Antibody Fv variants against a Rieske domain-containing protein

The target, a Rieske domain-containing protein from the bacterial candidate phyla: MARVKVLELAALPPGQAALVSVEGQDVALFHRGNEIFAIGNTCPHQGGNLADGFIEGTIVTCPLHGWEFDLPSGACMTIPGESVPRYAVTVEDGAVFLEEAP

The starting antibody Fv: VH: QVQLQQSGPRLVRPSQTLSLTCAISGDSVSGAFIFESWIRQSPSRGLEWLGRTLHKDEQLNDYAVSVKSRITVNPDTSRNQFTLQLNSVTPEDTALYYCARKVMYSVNGRQIIKFYWGQGTLVTVSS VL: QSALTQPASVSGSPGQSITISCTGTSSDIGAEIPVNWYQQHPDKAPKVLLYEVSKRSSGVSSRFSGSKSGNTASLTISGLQAEDQADYHCSSKTTSNTFVFGGGTKLTVL

Backbone model:
């Protein structure tokens, strides 16, 4: 997909998460350190919201049943072979943009 | 306030199953997400993580490769406890065994993580 | 051997600062891998001092701080006090979804 502005950087302070919608898909954003990560919001297990998950380092834990996802890749650490979509993030002029990961 | 009390045998014969129980007392936080773990400590290997399970969901288990074929960690929410079973023990399993609980929850949108450890149980595996 | 390497012992005098290192491979302790630090007094269970490299657990003094650069995490204790004499351990959750510990460091306060 083309690059899409999804929010202002000021709306996602460090340590925070946000939920956005891109072309009808829910995407969870996470501001960790000097980076923003973006993955599909819906846990493939039973539909938990990853934007509401518990975060340690670059791992988010789904709040329903504890599946753990690697923010940089979208890979599930708990159940090998499972994943959520990953989105590339760029920040330009105080705005956060998403695009489809390669 | 939250306390983990361990119980189980202190002497186990080689080839038998080591079984330990960790009982939890104190407040439980509604909506909390909880991992329950077992760790052991010996002079030769130091601290060694053995495995964990979810407090409410027995299907989410992770085990250390070194013990994966012999270990089971089970939650028992009805008795507010969780257990360790380690099959086919040898003298190399002699160690101080700890249970641990990691409690994660949110208050007003802020993530809170608490860590609790049991007092330790010294288990000797010997003839 | 432990997956994470710590010095076997460190010593310091009251009021000094000391640093304990914890080193491993990129897959065990690299870039974004969270690291915990534990304090263990004799005959006591370990207590979590720091988690996620530098976050202090509730009630832990600001004299304890943590950092990580490359594949090495560091615990720094400033204003060393007699009660800081204990064993210190590091741990990480590796990229293979396992937890590993360092071999431990005995801190002696002189």
């Amino acid at each position: 997909m083309a690059r899409v502005k999804v929010l202002e950087l000021a709306a996602l302070p460090p340590g925070q998460a946000a939920l956005v919608s891109v072309e009808g898909q829910d995407v969870a954003l996470f501001h960790r350190g000097n980076e923003i990560f973006a993955i599909g919001n819906t846990c493939p297990h039973q539909g938990g919201n990853l934007a509401d998950g518990f975060i340690e380092g670059t791992i988010v834990t789904c709040p329903l049943h504890g599946w753990e996802f690697d923010l940089p890749s979208g890979a599930c650490m708990t159940i090998p072979g499972e994943s959520v979509p990953r989105y590339a993030v760029t920040v330009e002029d105080g705005a956060v943009f998403l695009e489809e990961a390669p | 306030q939250v306390q983990l009390q361990q119980s189980g045998p202190r002497l186990v014969r080689p080839s038998q199953t080591l079984s330990l129980t960790c009982a939890i007392s104190g407040d439980s936080v509604s909506g909390a997400f909880i991992f329950e773990s077992w760790i052991r400590q010996s002079p030769s290997r130091g601290l060694e993580w053995l495995g964990r399970t979810l407090h409410k969901d027995e299907q989410l288990n992770d085990y250390a490769v070194s013990v994966k074929s012999r270990i089971t960690v089970n939650p028992d929410t009805s008795r507010n406890q969780f257990t360790l079973q380690l099959n086919s023990v040898t003298p190399e399993d002699t160690a101080l065994y700890y249970c641990a609980r990691k409690v994660m929850y949110s208050v007003n949108g802020r993530q809170i993580i608490k860590f609790y450890w049991g007092q330790g149980t010294l288990v000797t595996v010997s003839s | 051997q432990s997956a994470l390497t710590q010095p076997a012992s460190v010593s310091g005098s009251p009021g000094q600062s000391i640093t304990i290192s914890c080193t491993g491979t990129s897959s065990d302790i690299g870039a974004e891998i969270p690291v915990n630090w534990y304090q263990q007094h004799p005959d006591k269970a370990p207590k979590v001092l720091l988690y996620e490299v530098s976050k202090r657990s509730s009630g832990v003094s600001s004299r304890f701080s943590g950092s990580k650069s490359g594949n090495t995490a560091s615990l720094t204790i400033s204003g060393l006090q007699a009660e800081d004499q204990a064993d210190y351990h590091c741990s990480s959750k590796t990229t293979s979804n396992t937890f590993v510990f360092g071999g431990g460091t005995k801190l002696t306060v002189l």

Structures and changes in binding were all predicted by computer, and none was measured experimentally. Numbering is sequential along each chain. Antibody residues are marked heavy or light, and unmarked residues belong to the target.

The site covered the strands carrying F54, E56, T61 and E68, the loop from P63 to H65, and another loop at M77 and T78. In the starting model, heavy F33 lay across F54, T61, P63, H65 and G66, while heavy M104 and heavy Q111 also leaned on F54. Heavy R52 and light K93 formed salt bridges with E68, as did heavy K102 with E56 and light E52 with R32. This Fv was the first working design.

1. Heavy Q111F with light E52I/T95Y was predicted to bind far worse. Heavy Q111, in CDR-H3, had rested on F54 and hydrogen-bonded to the I55 backbone, light E52 had paired with R32, and light T95 had grazed M77. Phenylalanine and isoleucine cannot make those polar links, but the variant could not be placed reliably on the target, so the cause remained open.

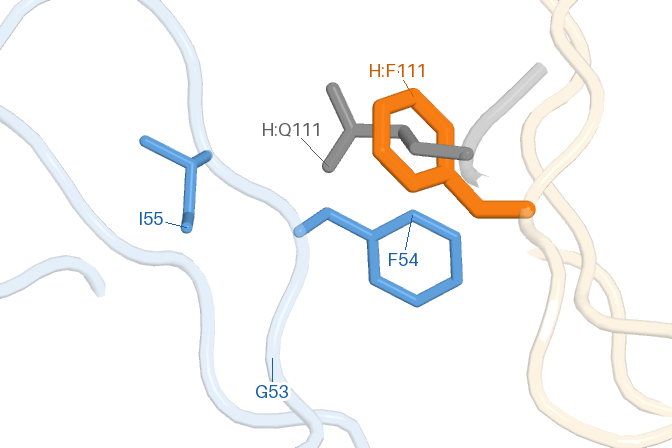
Heavy Q111F beside target G53, F54 and I55, with the old side chain in gray, the new one in orange and target residues in blue. Dashes in these pictures mark polar contacts in a single prediction; the text goes by what most predictions agree on, which may be fewer bonds.

2. Predicted binding was also far worse for heavy L54Y/D57N/Y105A. In CDR-H2, heavy L54 had sat against G66 and heavy D57 had just reached H65, while heavy Y105 in CDR-H3 had skimmed F54. A tyrosine may be too bulky so close to the target backbone, though there was no dependable model of the complex to show it.

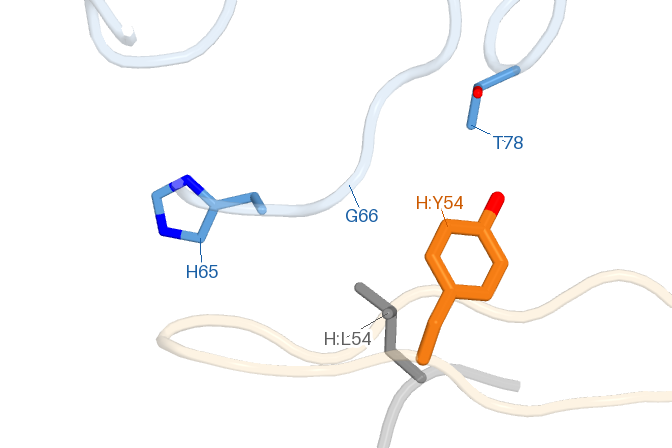
Heavy L54Y with target H65, G66 and T78.

3. The single replacement heavy R52S was predicted to bind worse. This CDR-H2 arginine had formed a salt bridge with E68, and without it the binding mode became uncertain. Serine has neither the reach nor the charge of arginine, which suggested that the pairing with E68 mattered.

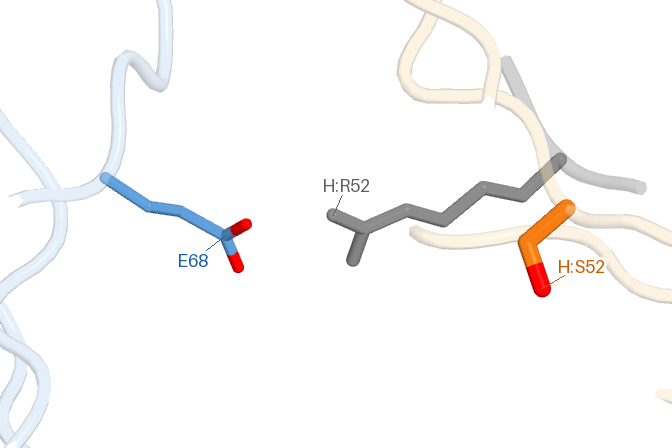
Heavy R52S next to target E68.

4. Heavy F35M with light N97I left predicted binding about the same. Heavy F35 had brushed T61 and E68, and the methionine found no consistent partner. In CDR-L3, light I97 kept the contact with M77 and added one with E68, while heavy F33 lost P63 and heavy L60 lost G66. The pair appeared tolerated but was not carried forward.

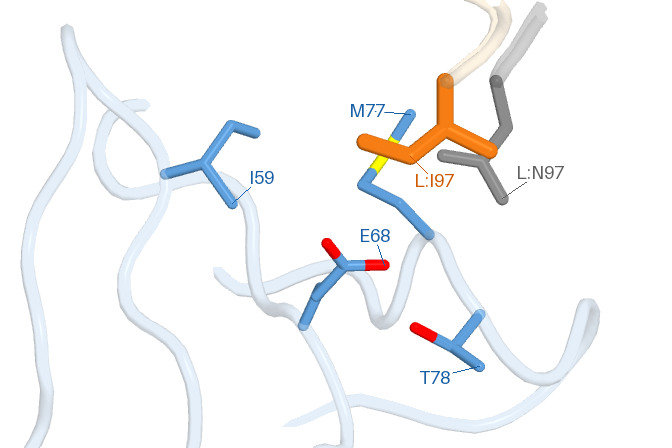
Light N97I among target I59, E68, M77 and T78.

5. The variant heavy L60I with light N97S was expected to bind worse. Heavy L60 had lain against G66 and T78, and light N97 against M77. Moving the side-chain branch in one and shortening the other may have loosened this edge of the interface, but the modelled placement was too uncertain to reveal new contacts.

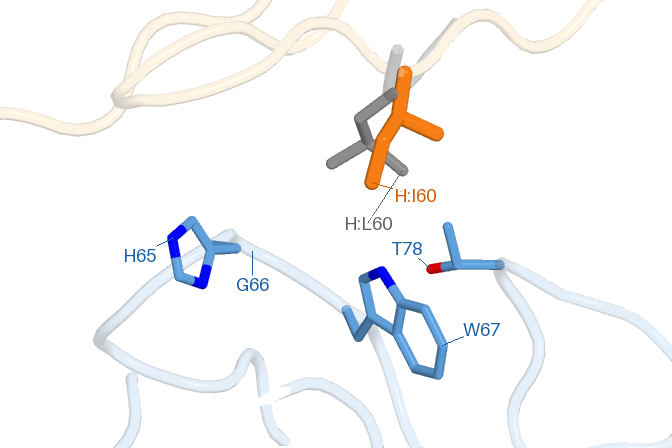
Heavy L60I near target H65, G66, W67 and T78.

6. Heavy D57N/L60N made little difference to predicted binding. Heavy N57 lost the aspartate's marginal contact with H65, and heavy N60 exchanged the leucine's packing against G66 and T78 for a hydrogen bond to the G66 backbone. A polar link could apparently stand in for the nonpolar contact, and the working design stayed unchanged.

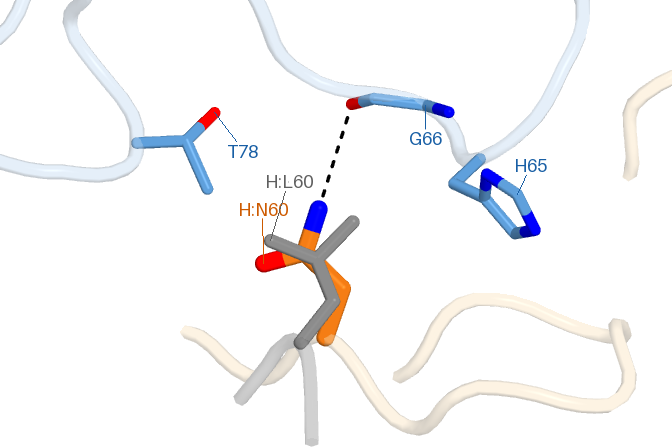
Heavy L60N with target H65, G66 and T78.

7. With light E52T, predicted binding was again essentially level. The CDR-L2 glutamate had bridged to R32 but also sat close to the like charge of E56. Threonine kept only the contact with E56, so losing an attraction and a repulsion together may have cancelled out. The replacement was not kept.

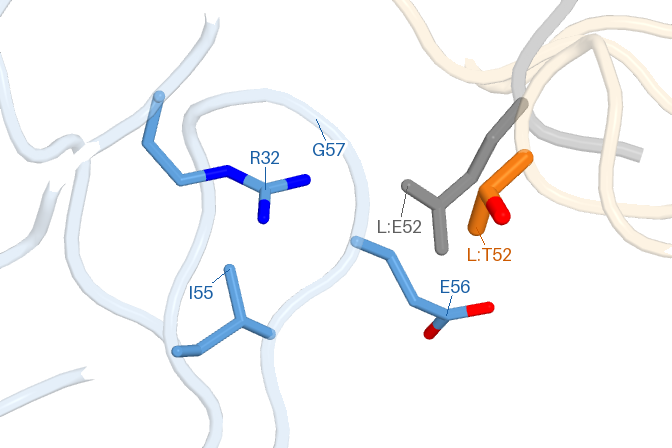
Light E52T beside target R32, I55, E56 and G57.

8. Heavy F35H/L60K with light E52V was predicted to bind far worse. It altered a ring at the margin of T61 and E68, put a charge where leucine had met G66 and T78, and removed the partner of R32. No reliable complex emerged. Since variant 7 had tolerated losing the R32 salt bridge, that loss alone was an unlikely explanation.

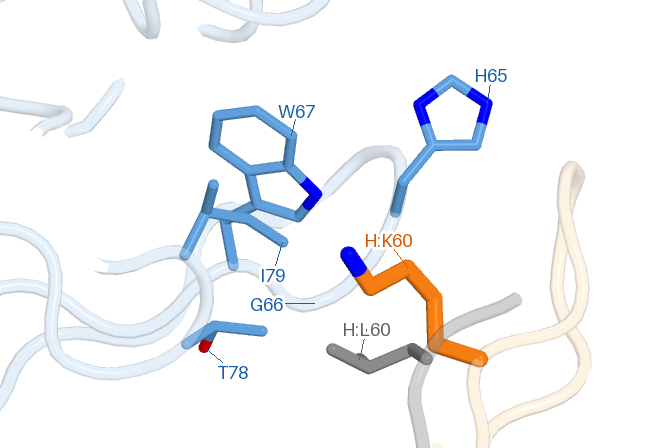
Heavy L60K near target H65, G66, W67, T78 and I79.

9. For heavy Y105N/S106T with light K93I, the prediction was worse binding. Both heavy positions had only skirted F54, whereas light K93 had formed a salt bridge with E68. Losing a positive partner for E68 would echo variant 3, although the replacements came together and the new arrangement was unresolved.

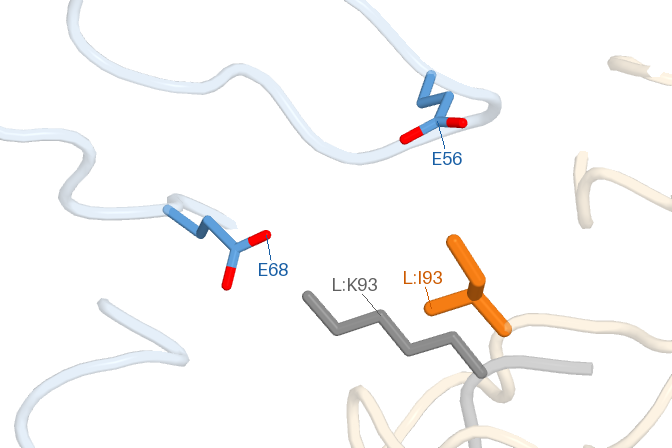
Light K93I with target E56 and E68.

10. Heavy F33I was predicted to bind far better and became the working design. The smaller CDR-H1 side chain kept P63, H65 and G66 but let go of F54 and T61. CDR-H2 engaged more closely: heavy K56 met H65 and hydrogen-bonded to the L64 backbone, and heavy D57 bonded to Q46. Heavy L60 lost G66, and heavy Q111 its bond to I55. Removing the ring probably let the heavy chain settle against the target's P63 to H65 loop.

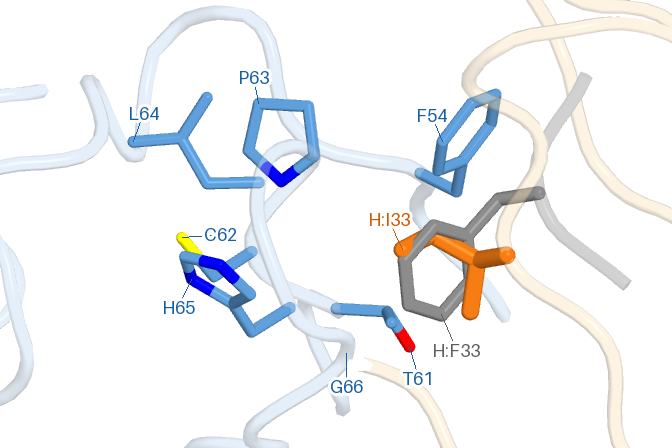
Heavy F33I with target F54 and the stretch from T61 to G66.

11. On this new background, heavy F35H/L54Y/M104F gave far worse predicted binding. Heavy F104 kept the methionine's contact with F54 and added E56, but heavy Y54 only grazed G66, where leucine had rested, and heavy H35 remained marginal near E68. Heavy D57 lost both Q46 and H65. The added bulk may have displaced CDR-H2, though no single replacement could be blamed.

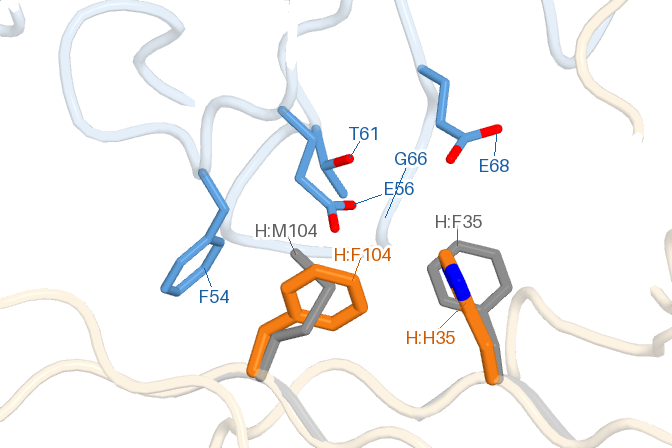
Heavy M104F and heavy F35H with target F54, E56, T61, G66 and E68.

12. Heavy I33Q was predicted to bind far worse. Glutamine kept P63 and H65, reached F54 and T61, and hydrogen-bonded to the backbone of P63, L64 and G66. Heavy F35 and heavy L60 gained contacts too, but heavy K56 lost L64 and H65, and heavy D57 lost Q46. As with phenylalanine, the longer side chain seemed to keep that part of CDR-H2 away, and its hydrogen bonds may not have repaid the cost of burying an amide.

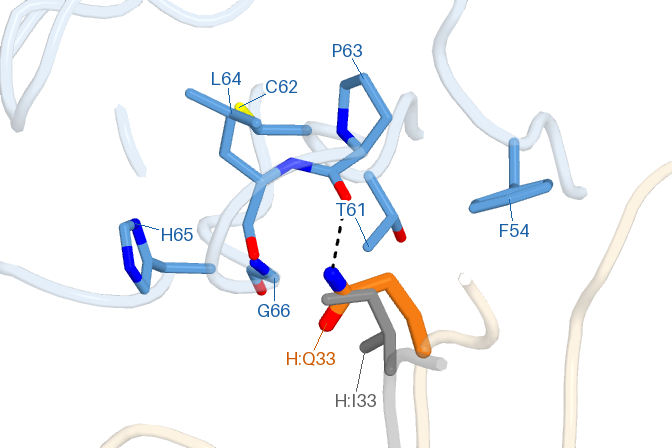
Heavy I33Q with target F54 and residues T61 to G66.

13. Predicted binding worsened with heavy L54F/D57E. Heavy F54 touched H65 as well as G66, while heavy E57 kept the hydrogen bond to Q46 but no longer lay against H65. The ring may have competed with heavy residue 57 for that histidine, or glutamate may simply have been too long.

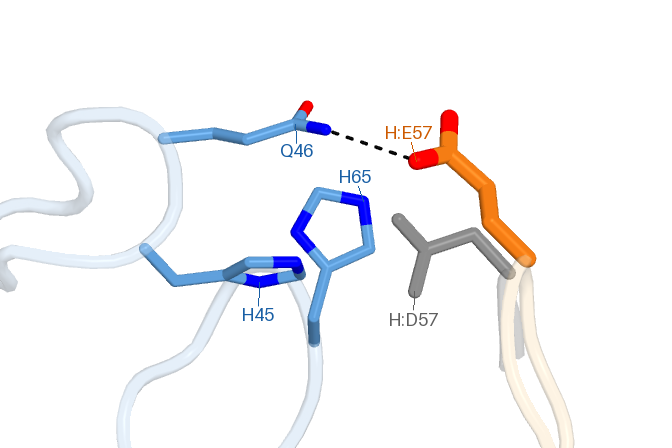
Heavy D57E near target H45, Q46 and H65.

14. Heavy F35N/E58D was likewise expected to bind worse. Heavy D58 turned a faint contact with H45 into a hydrogen bond, and heavy L60 gained W67 and I79. However, heavy N35 lost the ring's slight contacts with G66 and E68, and heavy D57 released Q46. The phenylalanine might have supported the antibody's own loops, a role that target contacts would not reveal.

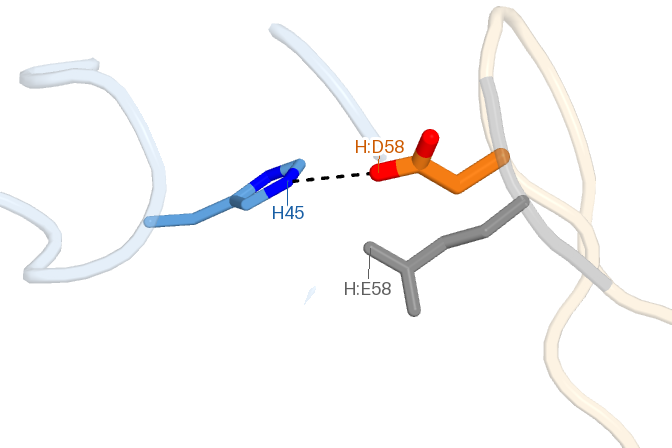
Heavy E58D beside target H45.

15. Heavy E58S was predicted to bind about as well as the working design and was not adopted. Serine gave up the glutamate's glancing contact with H45, and heavy K56 lost its hydrogen bond to the L64 backbone. Neither interaction appeared essential.

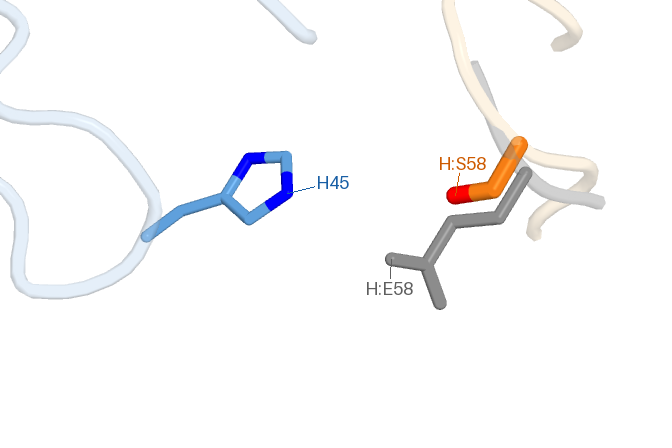
Heavy E58S and target H45.

16. Heavy S106K with light E32N was predicted to bind better, and both replacements entered the working design. Where serine had scarcely reached F54, heavy K106 lay along it and hydrogen-bonded to the backbone of D52 and G53. Lysine suits such a spot, with methylenes for the ring and an amine for carbonyl oxygens. In CDR-L1, light N32 stayed against T58 but lost a backbone hydrogen bond to it. Heavy I33 picked up F54, heavy Q111 regained I55, and heavy D57 moved its bond from Q46 to H65, while heavy L54 lost G66 and heavy K56 lost L64. The lysine offered the clearer rationale but was not tested alone.

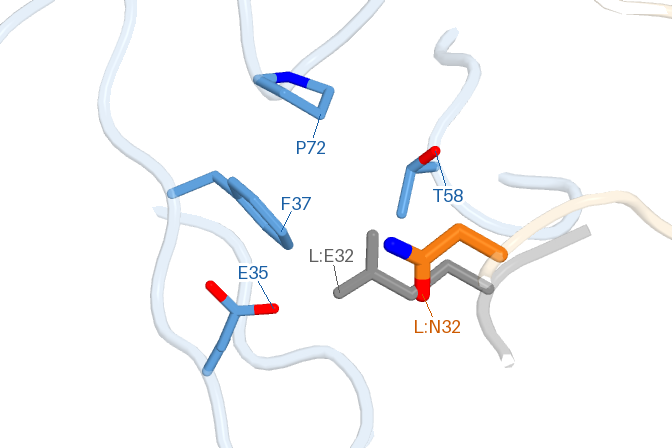
Light E32N among target E35, F37, T58 and P72.

17. Worse binding was predicted for heavy F35R/R52Y/D57Y. Heavy Y52 merely brushed E68, where arginine had made a salt bridge, and heavy R35 stayed too peripheral to take over. Heavy Y57 rested on H65 without the aspartate's hydrogen bond, and heavy K56 lost that histidine. The result was consistent with variant 3, although the changes around H65 may have contributed.

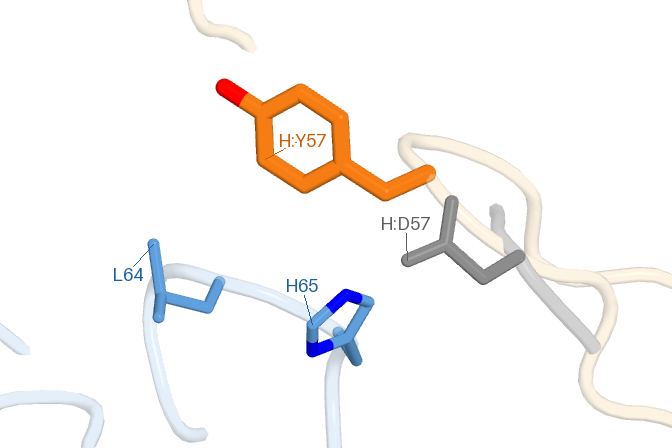
Heavy D57Y next to target L64 and H65.

18. Heavy K56R with light I33G/T95L was predicted to bind better and became the working design. Heavy R56 kept the lysine's contact with H65 and added a hydrogen bond to the L64 backbone, while heavy I33 lost H65. Light residue 33 had no lasting target contact before or after, but neighbouring light P34 now met E56, perhaps because glycine let CDR-L1 relax. Light L95, like the threonine, only grazed M77. The gain could not be assigned to any one replacement.

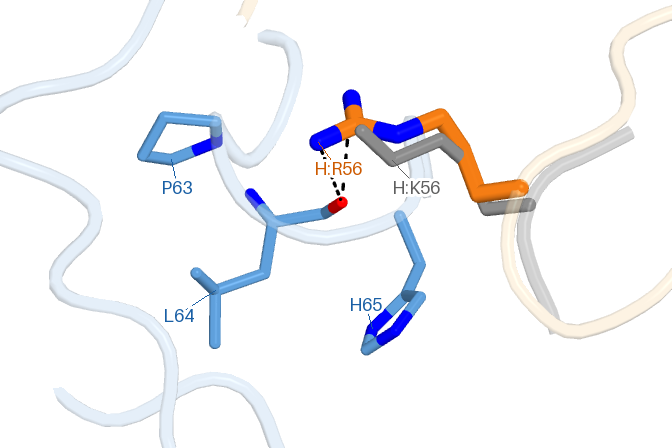
Heavy K56R with target P63, L64 and H65.

Variant 18 was the best overall, carrying heavy F33I/K56R/S106K and light E32N/I33G/T95L. Its interface was modelled with confidence, and it was predicted to bind far better than the start.

The final design: VH: QVQLQQSGPRLVRPSQTLSLTCAISGDSVSGAIIFESWIRQSPSRGLEWLGRTLHRDEQLNDYAVSVKSRITVNPDTSRNQFTLQLNSVTPEDTALYYCARKVMYKVNGRQIIKFYWGQGTLVTVSS VL: QSALTQPASVSGSPGQSITISCTGTSSDIGANGPVNWYQQHPDKAPKVLLYEVSKRSSGVSSRFSGSKSGNTASLTISGLQAEDQADYHCSSKTLSNTFVFGGGTKLTVL

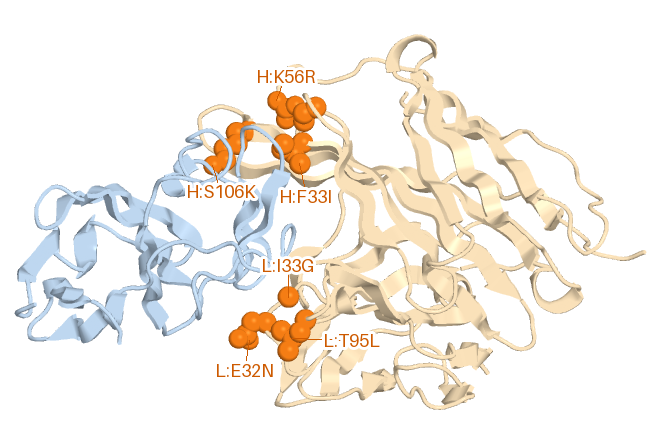
The whole final complex, with the target in pale blue, the antibody in pale orange and side chains that differ from the start as orange spheres.

The predictions most clearly favored a compact, nonpolar side chain at heavy 33, beside F54 and P63, where isoleucine far outdid phenylalanine and glutamine. They also favored long, positive partners for the target's acids: heavy R52 and light K93 at E68, with only the arginine tested alone. Heavy K102 served E56 in the same way but was never varied. Around F54, the favored design used flexible side chains at heavy M104, heavy K106 and heavy Q111, the last two bonding to target backbone through their polar tips. At L64 and H65 it used a long hydrogen-bond donor, heavy R56, beside a short acid, heavy D57.

The predictions argued against taking positive charge away from E68. Less directly, since these changes always came with others, they disfavored aromatic rings at heavy 54 and polar or charged residues at heavy 35. Light 52 and heavy 58 tolerated small hydroxyl side chains. Extra hydrogen bonds did not ensure better predicted binding, particularly when they came at the expense of the fit between CDR-H2 and the target loops.